Biochemist: The target is the KfrA N-terminal DNA-binding domain-containing protein from Methylobacteriaceae: MRLNPDLRTKQPESRAMTTVATASRYARRLVEVEARTTGQPVKEVAKHVAARLRQPYGSIWGLLFRAPKTVSAELLVALQEAVERQVRLEIQALENELLAVRLGALRRDDRALEEIEAGIAGLKARLAASQEVAR

The starting nanobody, numbered sequentially, is: EVQLVESGGGLVQPGGSLRLSCAASGRTISDAIMGWFRQAPGQEREFVALIFPSGVATDYSDSAKGRFTISRDNAKNTVYLQMNSLKPEDTGVYFCAAHDIDDEVKYYWGQGTQVTVSS

Structure prediction before any mutation:
């Protein structure tokens, strides 16, 4: 009988996030952004997120506040797709704002433009990192 | 590892105010969901308030709403609970908690600080 070598010879990938940690970060981002924009309590936002993903409320709540041992592939994919969509919308909104500021800033200080550009770059980096972790 | 140390508890009269602090050391908590819980003698630990990393997304128990305010100062690696209009029912040990994600999901508790509300 063969022992499970993965349990015995855990790889020292100290910087790689586990699947559960990845799912938890996705759930946090979805909930935090919606709570910030709607002003609703986190519990109510978590219910709305779960409904949109067609996932049980307890699955989302567990990712926020408990350390589940596993996460289904279906839930992880749903979370990844939702986060990616949210980030793409945020980038587009910031790019539209940048255009509006540039049109208004022809006679003004460019520091607002620098702040917006930094925000866009940060979001794009998060999107790229999210795709590497989610593979 | 993260160490959480609560302070600011004490004895206060009904209607009074206290400000609890939770100082983290060992690692920054700027990416952690932070919370306050409390436990009265003979009862289970109950949720009081939580705050997300940005400092904007919050939630409160029904008993805390309108009287307590959670806040955070990521530069000081500290979380606060401002407690106003205190009642005897608020008596208990208040614990700070951190739900942090590094390469894996981690959960930390402080030792607690005693709050006593009595006339």
């Amino acid at each position: 009988m063969r022992l499970n070598p993965d349990l015995r010879t855990k790889q020292p990938e100290s910087r790689a996030m586990t699947t559960v940690a990845t799912a938890s970060r996705y759930a946090r981002r979805l909930v935090e952004v919606e709570a910030r924009t709607t002003g609703q309590p986190v519990k109510e936002v978590a219910k709305h997120v779960a409904a949109r993903l067609r996932q049980p409320y307890g699955s989302i709540w567990g990712l926020l506040f408990r350390a589940p041992k596993t996460v289904s592939a279906e839930l992880l994919v749903a979370l990844q797709e939702a986060v990616e969509r949210q980030v793409r919308l945020e980038i587009q909104a910031l790019e539209n704002e940048l255009l509006a500021v540039r049109l208004g800033a022809l006679r003004r200080d460019d520091r607002a433009l620098e702040e917006i550009e930094a925000g866009i770059a940060g979001l794009k980096a998060r999107l790229a990192a999210s795709q590497e972790v989610a593979r | 590892e993260v160490q959480l140390v609560e302070s600011g508890g004490g004895l206060v009269q009904p209607g009074g105010s206290l400000r609890l602090s939770c100082a983290a050391s060992g690692r920054t908590i700027s990416d952690a969901i932070m919370g306050w819980f409390r436990q009265a003698p003979g009862q289970e630990r109950e949720f009081v308030a939580l705050i997300f990393p940005s400092g904007v997304a919050t939630d409160y128990s029904d008993s805390a709403k309108g009287r307590f305010t959670i806040s955070r100062d990521n530069a000081k690696n500290t979380v606060y609970l401002q407690m106003n209009s205190l009642k005897p029912e608020d008596t208990g040990v208040y614990f700070c908690a951190a739900h942090d994600i590094d390469d894996e999901v981690k959960y930390y508790w402080g030792q607690g600080t005693q709050v006593t509300v009595s006339s």

Structural biologist: Every structure and effect on binding here is a computed best guess, not a measurement.

Biochemist: What do I33L, S54T, I101V and V105I do to the nanobody?

Structural biologist: I33 lies against target R28 and F65, and S54 hydrogen-bonds to target E32. In CDR3, I101 rests on the target helix from A21 to R28, and V105 meets target V20, A21 and A67. The mutant is predicted to diminish binding sharply, with no reliable placement. These conservative swaps may together spoil a close fit.

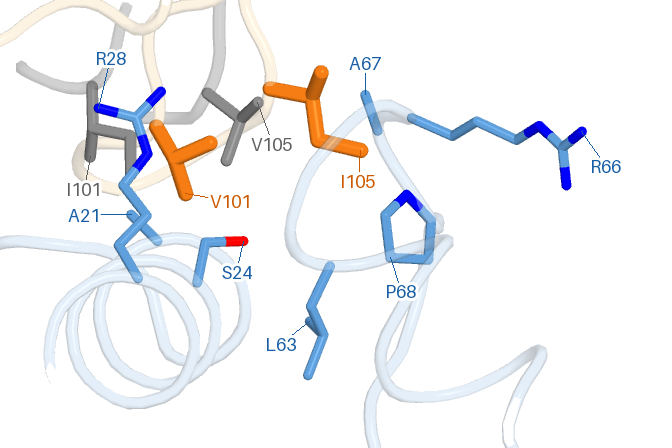
I101V and V105I on the earlier pose near target A21, S24 and A67, with old side chains gray, new ones orange and target residues blue. Throughout, dashed lines are the polar contacts of just the one model drawn; the text follows the consensus of the predictions, so the two can differ.

Biochemist: And D31Y with E104R?

Structural biologist: D31's backbone bonds to target R28, while E104 grazes target A21. The pair is predicted to diminish binding greatly, leaving no dependable pose. Losing two acids and adding arginine may suit this arginine-rich helix poorly.

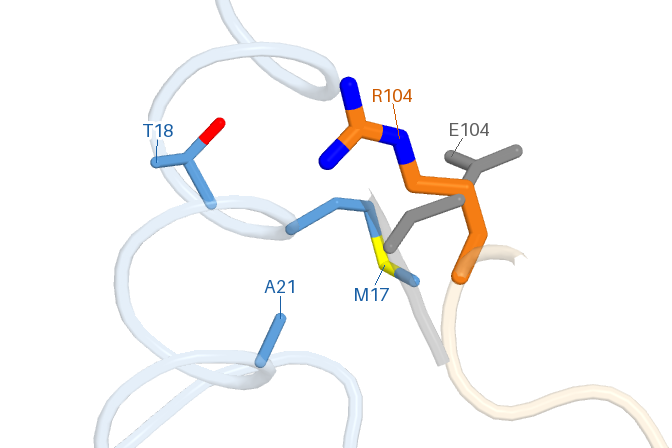
E104R near target M17, T18 and A21.

Biochemist: What about I33P, A57Q, T58S and V105I?

Structural biologist: Besides the I33 and V105 contacts, A57 touches target E32, and T58 pairs backbones with target V42. Predicted binding diminishes steeply, and the docking is uncertain. Proline might distort CDR1, though any of the four could be responsible.

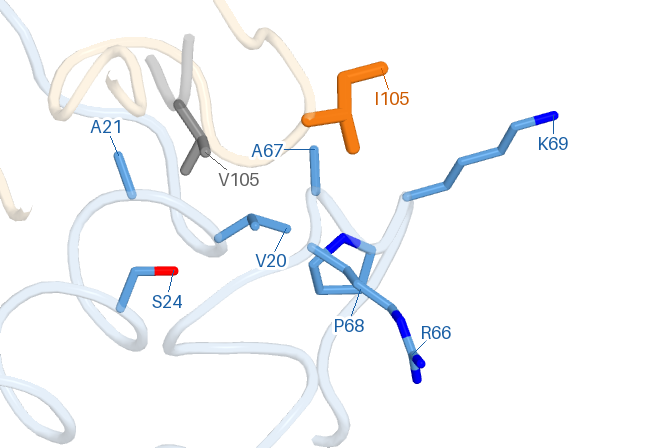
V105I on the earlier pose near target V20, A21 and A67.

Biochemist: How about L50M and D100L?

Structural biologist: L50, in CDR2, sits against target V42 and F65, and D100 brushes target R28. This mutant is predicted to boost binding and becomes the best design so far. M50 and L100 keep those contacts, and I33 gains target L64. Flexible methionine may settle better into the hydrophobic patch, but its effect can't be separated from D100L's.

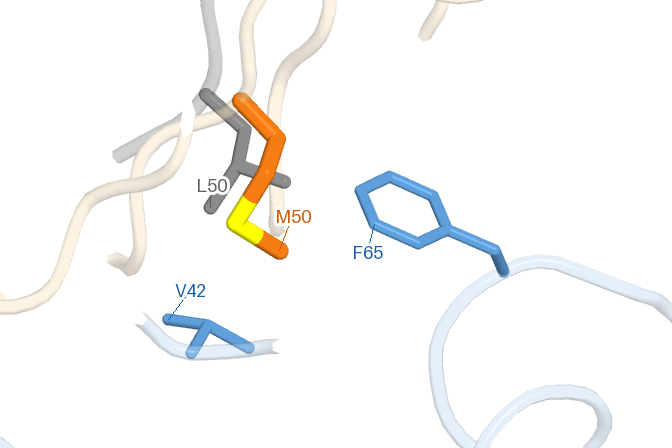
L50M beside target V42 and F65.

Biochemist: On that background, what of I33N, F52L, H99Y and D102G?

Structural biologist: I33 touches target R28, L64 and F65, and F52 spans target R28, V31, E32, V42 and L64. H99 hydrogen-bonds to target R28 and the L64 and R66 backbones, while D102 skims target M17, A21 and R25. Together they are predicted to boost binding, and all four carry forward.

N33 now hydrogen-bonds to target R28 and the L64 backbone. Y99 bonds to the target's L63 backbone and lies against L64 and F65. L52 keeps just target E32 and V42, and G102 remains peripheral. Elsewhere, D31 gains a salt bridge to target R28, P53 leans on that arginine, and M50 reaches target W61. Asparagine seems to inherit some of histidine's polar role, while the smaller leucine may make room around R28.

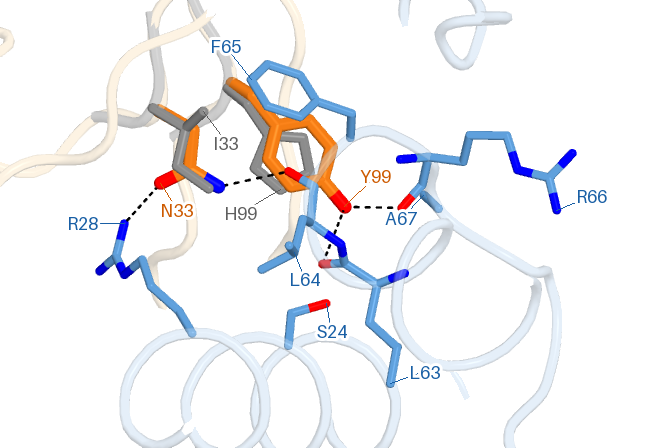
H99Y and I33N near target R28, L63, L64 and F65, with the old binder laid onto the new pose.

Biochemist: Next, L52I, G102R, D103T and Y107D?

Structural biologist: L52 contacts target E32 and V42, G102 and D103 lie lightly near target A21, and Y107 covers target F65 and R66, bonding to that loop's backbone. These are predicted to diminish binding severely, with no convincing pose. Aspartate probably cannot replace the ring's packing, and R102 may repel target R25.

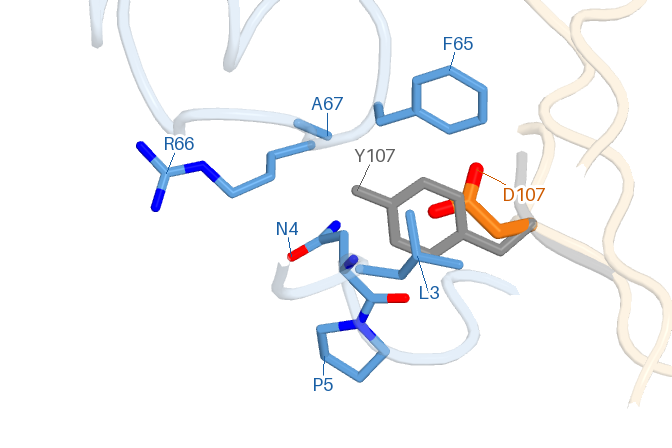
Y107D on the earlier pose near target F65, R66 and A67.

Biochemist: What happens with N33I and I101T?

Structural biologist: N33 bonds to target R28 and L64, and I101 rests on target A21, S24 and R25. Expected binding diminishes markedly, and no clear arrangement emerges. Isoleucine served at 33 earlier, but H99 then supplied similar hydrogen bonds. Threonine also offers the helix less hydrophobic surface.

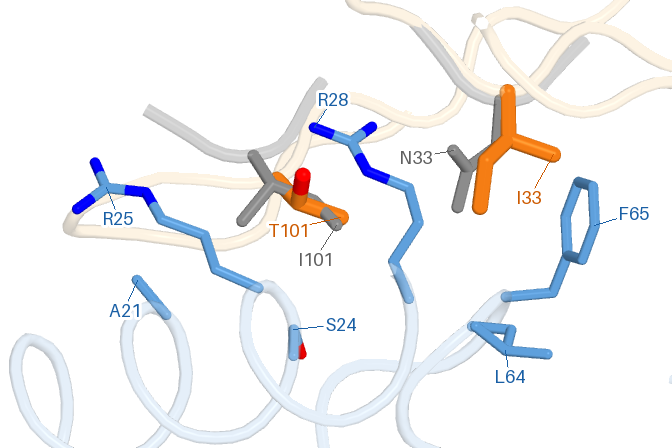
I101T and N33I on the earlier pose near target A21, R28 and L64.

Biochemist: And L52M with I101A?

Structural biologist: L52 sits on target E32 and V42, and I101 on the helix around target S24. The pair is predicted to diminish binding heavily. The nanobody shifts: M52 adds target R28 and V31, and A101 rests only on R28. D31's salt bridge disappears, as do the contacts of P53 with target R28 and M50 with target W61. Alanine may be too small to anchor CDR3, or methionine may crowd R28.

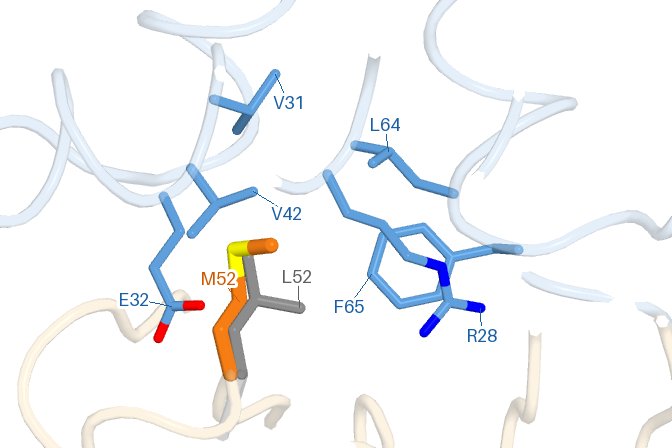
L52M among target R28, V31, E32 and V42.

Biochemist: What of M34Y, D59P, Y99Q and D103E?

Structural biologist: M34 and D103 make glancing contacts, with target F65 and around target T18 respectively. D59 bonds to the target's V42 and K43 backbone, and Y99 lies on target L64 and F65. Binding is predicted to diminish drastically, without a credible pose. Proline cannot reproduce aspartate's bonds, and glutamine lacks the ring, so both patches probably suffer.

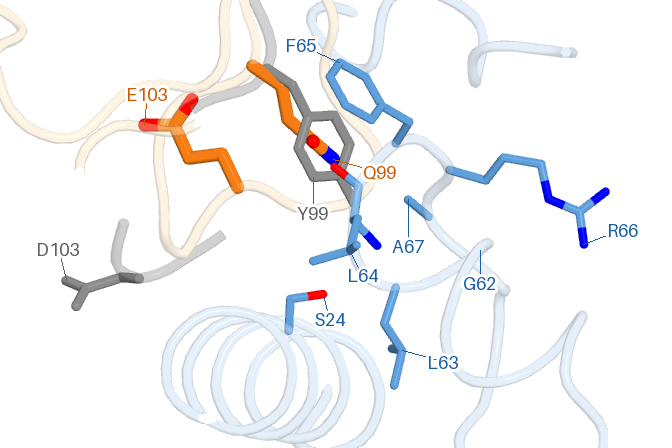
Y99Q and D103E on the earlier pose, with target L63, L64 and F65.

Biochemist: Suppose it's L52I, T58S, D59E and Y99I?

Structural biologist: L52, T58 and D59 converge on target V42, while Y99 bonds to target L63. This is predicted to diminish binding greatly, and the placement is unresolved. Glutamate keeps the charge but may overreach the backbone, and isoleucine cannot make tyrosine's side-chain hydrogen bond.

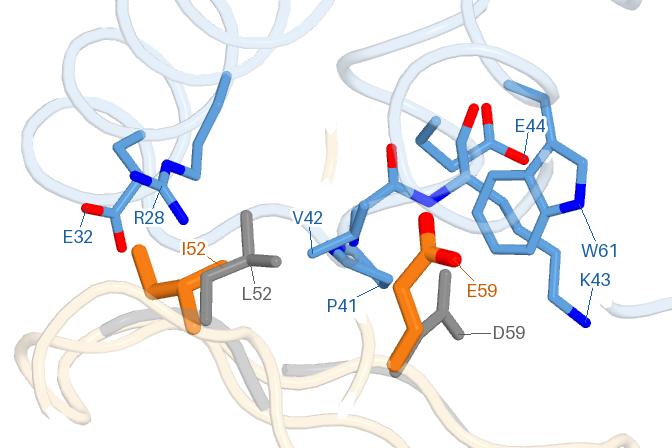
D59E and L52I on the earlier pose near target E32, V42 and K43.

Biochemist: How do A32E and L52R fare?

Structural biologist: The nanobody's A32 just reaches target R28, and L52 touches target E32 and V42. Predicted binding diminishes sharply, with no trustworthy pose. Although both new charges have opposite charges nearby, arginine may be too bulky and polar beside V42.

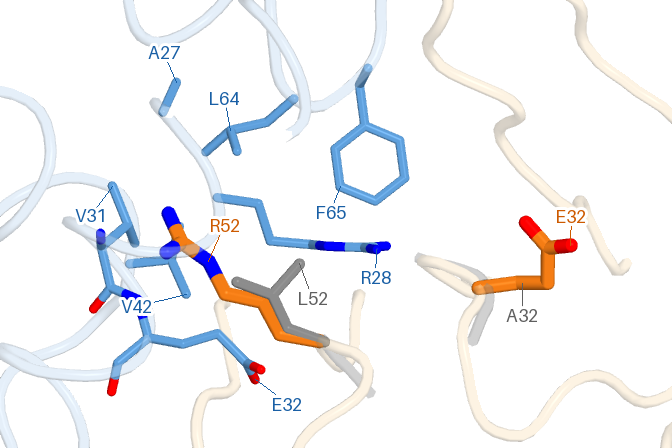
L52R and A32E on the earlier pose near target R28, E32 and V42.

Biochemist: And D31F, L52I, D59F and V105A?

Structural biologist: D31 pairs with target R28, L52 and D59 meet target V42, and V105 touches target A21 and A67. They are predicted to diminish binding substantially, leaving the docking unsettled. The phenylalanines give up a salt bridge and hydrogen bonds, a plausible cause.

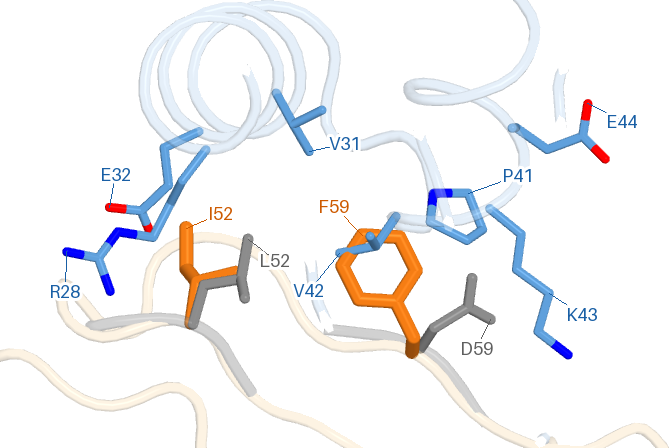
D59F and L52I on the earlier pose near target P41, V42 and K43.

Biochemist: What about N33D, L52R, S54R and D59R?

Structural biologist: N33 bonds to target R28 and L64, L52 and S54 meet target E32, and D59 holds the target's V42 and K43 backbone. Modelled binding diminishes severely, and no pose stands out. D33 loses a hydrogen-bond donor, and the arginines may crowd the interface, with R59 near positive target K43.

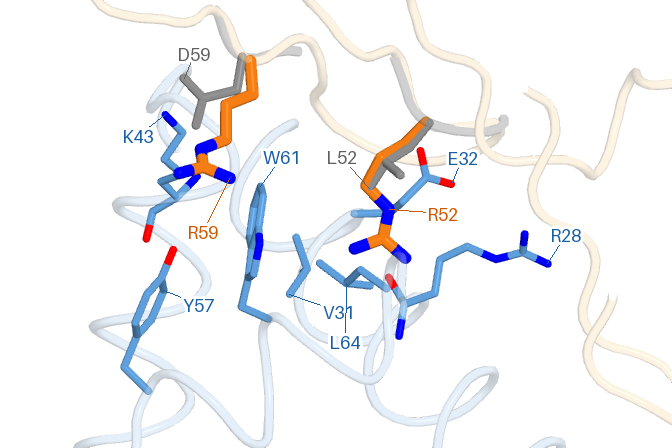
D59R and L52R on the earlier pose near target R28, E32 and K43.

Biochemist: Then D31N, P53F, S54K and Y99D?

Structural biologist: D31 and P53 contact target R28, S54 bonds to target E32, and Y99 covers target L64 and F65. The mutant is predicted to diminish binding steeply and has no reliable pose. Neutralizing D31 and putting a charge against hydrophobic residues could both contribute.

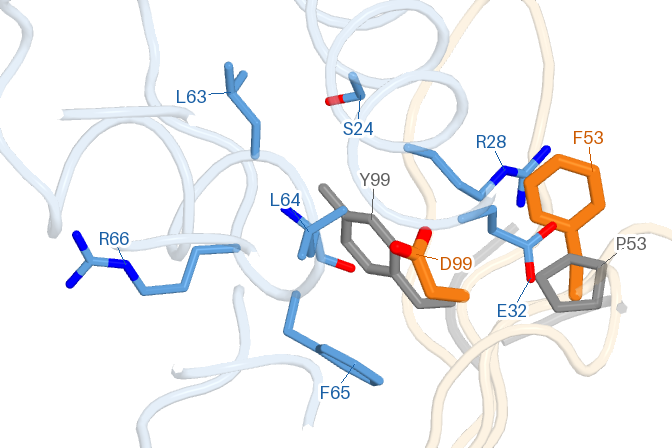
Y99D and P53F on the earlier pose near target R28, L64 and F65.

Biochemist: What comes of D31T, S54G, D59G and I101L?

Structural biologist: D31, S54 and D59 make polar links to target R28, E32 and the V42 and K43 backbone, respectively, and I101 lies by target S24. Binding is predicted to diminish greatly, with the orientation in doubt. Three polar anchors change at once, so leucine's own effect is unknown.

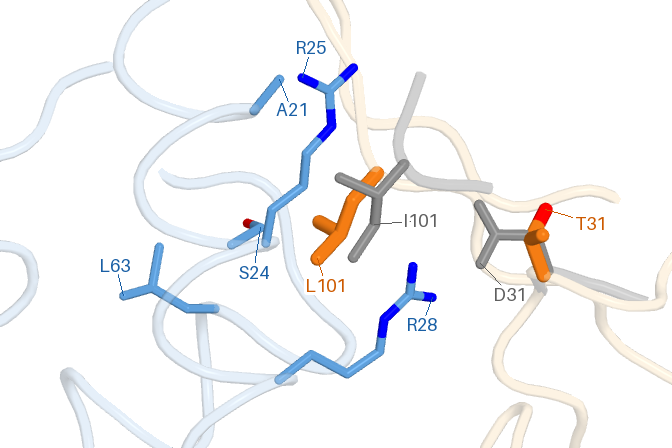
I101L and D31T on the earlier pose near target S24, R25 and R28.

Biochemist: And L52F with A97V?

Structural biologist: L52 touches target E32 and V42, and A97 has no consistent partner. The pair is predicted to diminish binding. F52 regains target R28, V31 and L64, and V97 grazes target F65. The added contacts don't explain the decline, though either larger side chain might strain the fit.

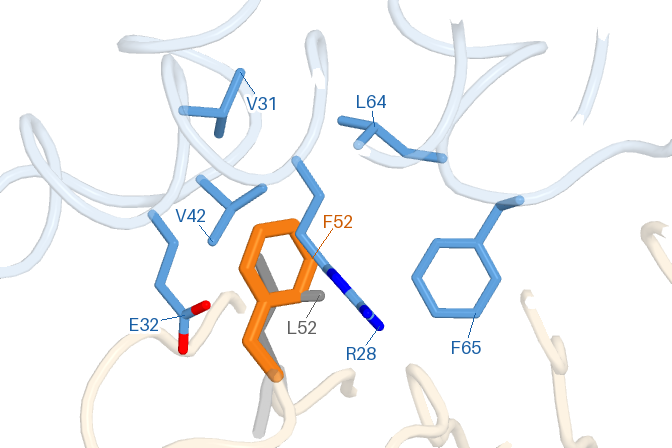
L52F among target R28, V31, E32, V42 and L64.

Biochemist: How about N33P, L52M, S54D and V105E?

Structural biologist: N33 bonds to target R28 and L64, L52 and S54 meet target E32, and V105 sits against target A21 and A67. These are predicted to diminish binding strongly, giving no dependable pose. Proline removes asparagine's bonds, D54 probably repels target E32, and E105 brings charge to a nonpolar spot.

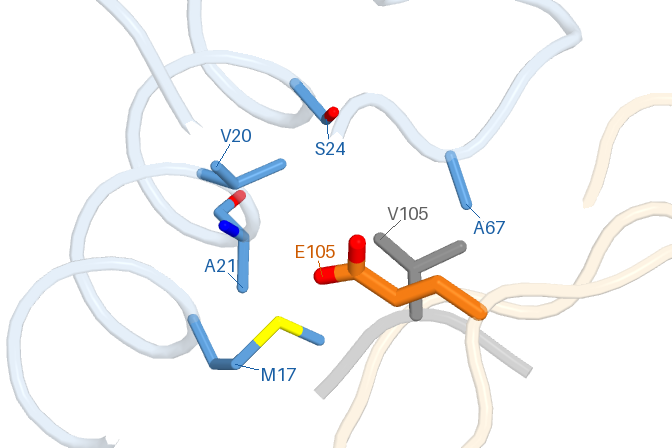
V105E near target V20, A21 and A67.

Biochemist: Which design comes out best overall?

Structural biologist: The one carrying I33N, L50M, F52L, H99Y, D100L and D102G. It is predicted to boost binding greatly over the start, with moderate confidence in its interface: EVQLVESGGGLVQPGGSLRLSCAASGRTISDANMGWFRQAPGQEREFVAMILPSGVATDYSDSAKGRFTISRDNAKNTVYLQMNSLKPEDTGVYFCAAYLIGDEVKYYWGQGTQVTVSS

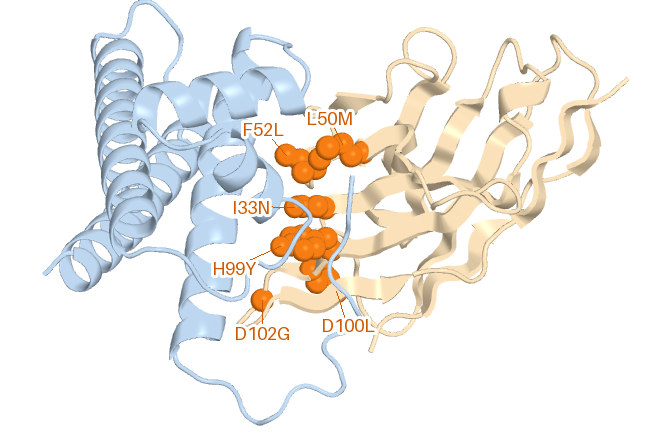
The final complex, with the target pale blue, the binder pale orange and side chains that differ from the start as orange spheres.

Biochemist: So what does this target want from a binder?

Structural biologist: The predictions favor short polar side chains in specific places: D31 and N33 for target R28, S54 for target E32, and D59 for the target's V42 and K43 backbone, beside T58's backbone pairing. They favor hydrophobic M50 and L52 around target V42, with I101 and V105 around target A21. Tyrosines at 99 and 107 suit the target's L63 to A67 stretch, combining packing with hydrogen bonds to its backbone.

They argue against stripping those polar anchors, charging the hydrophobic contacts, shrinking I101 or replacing L52. Every mutant combined several mutations, so each position's preference remains an inference.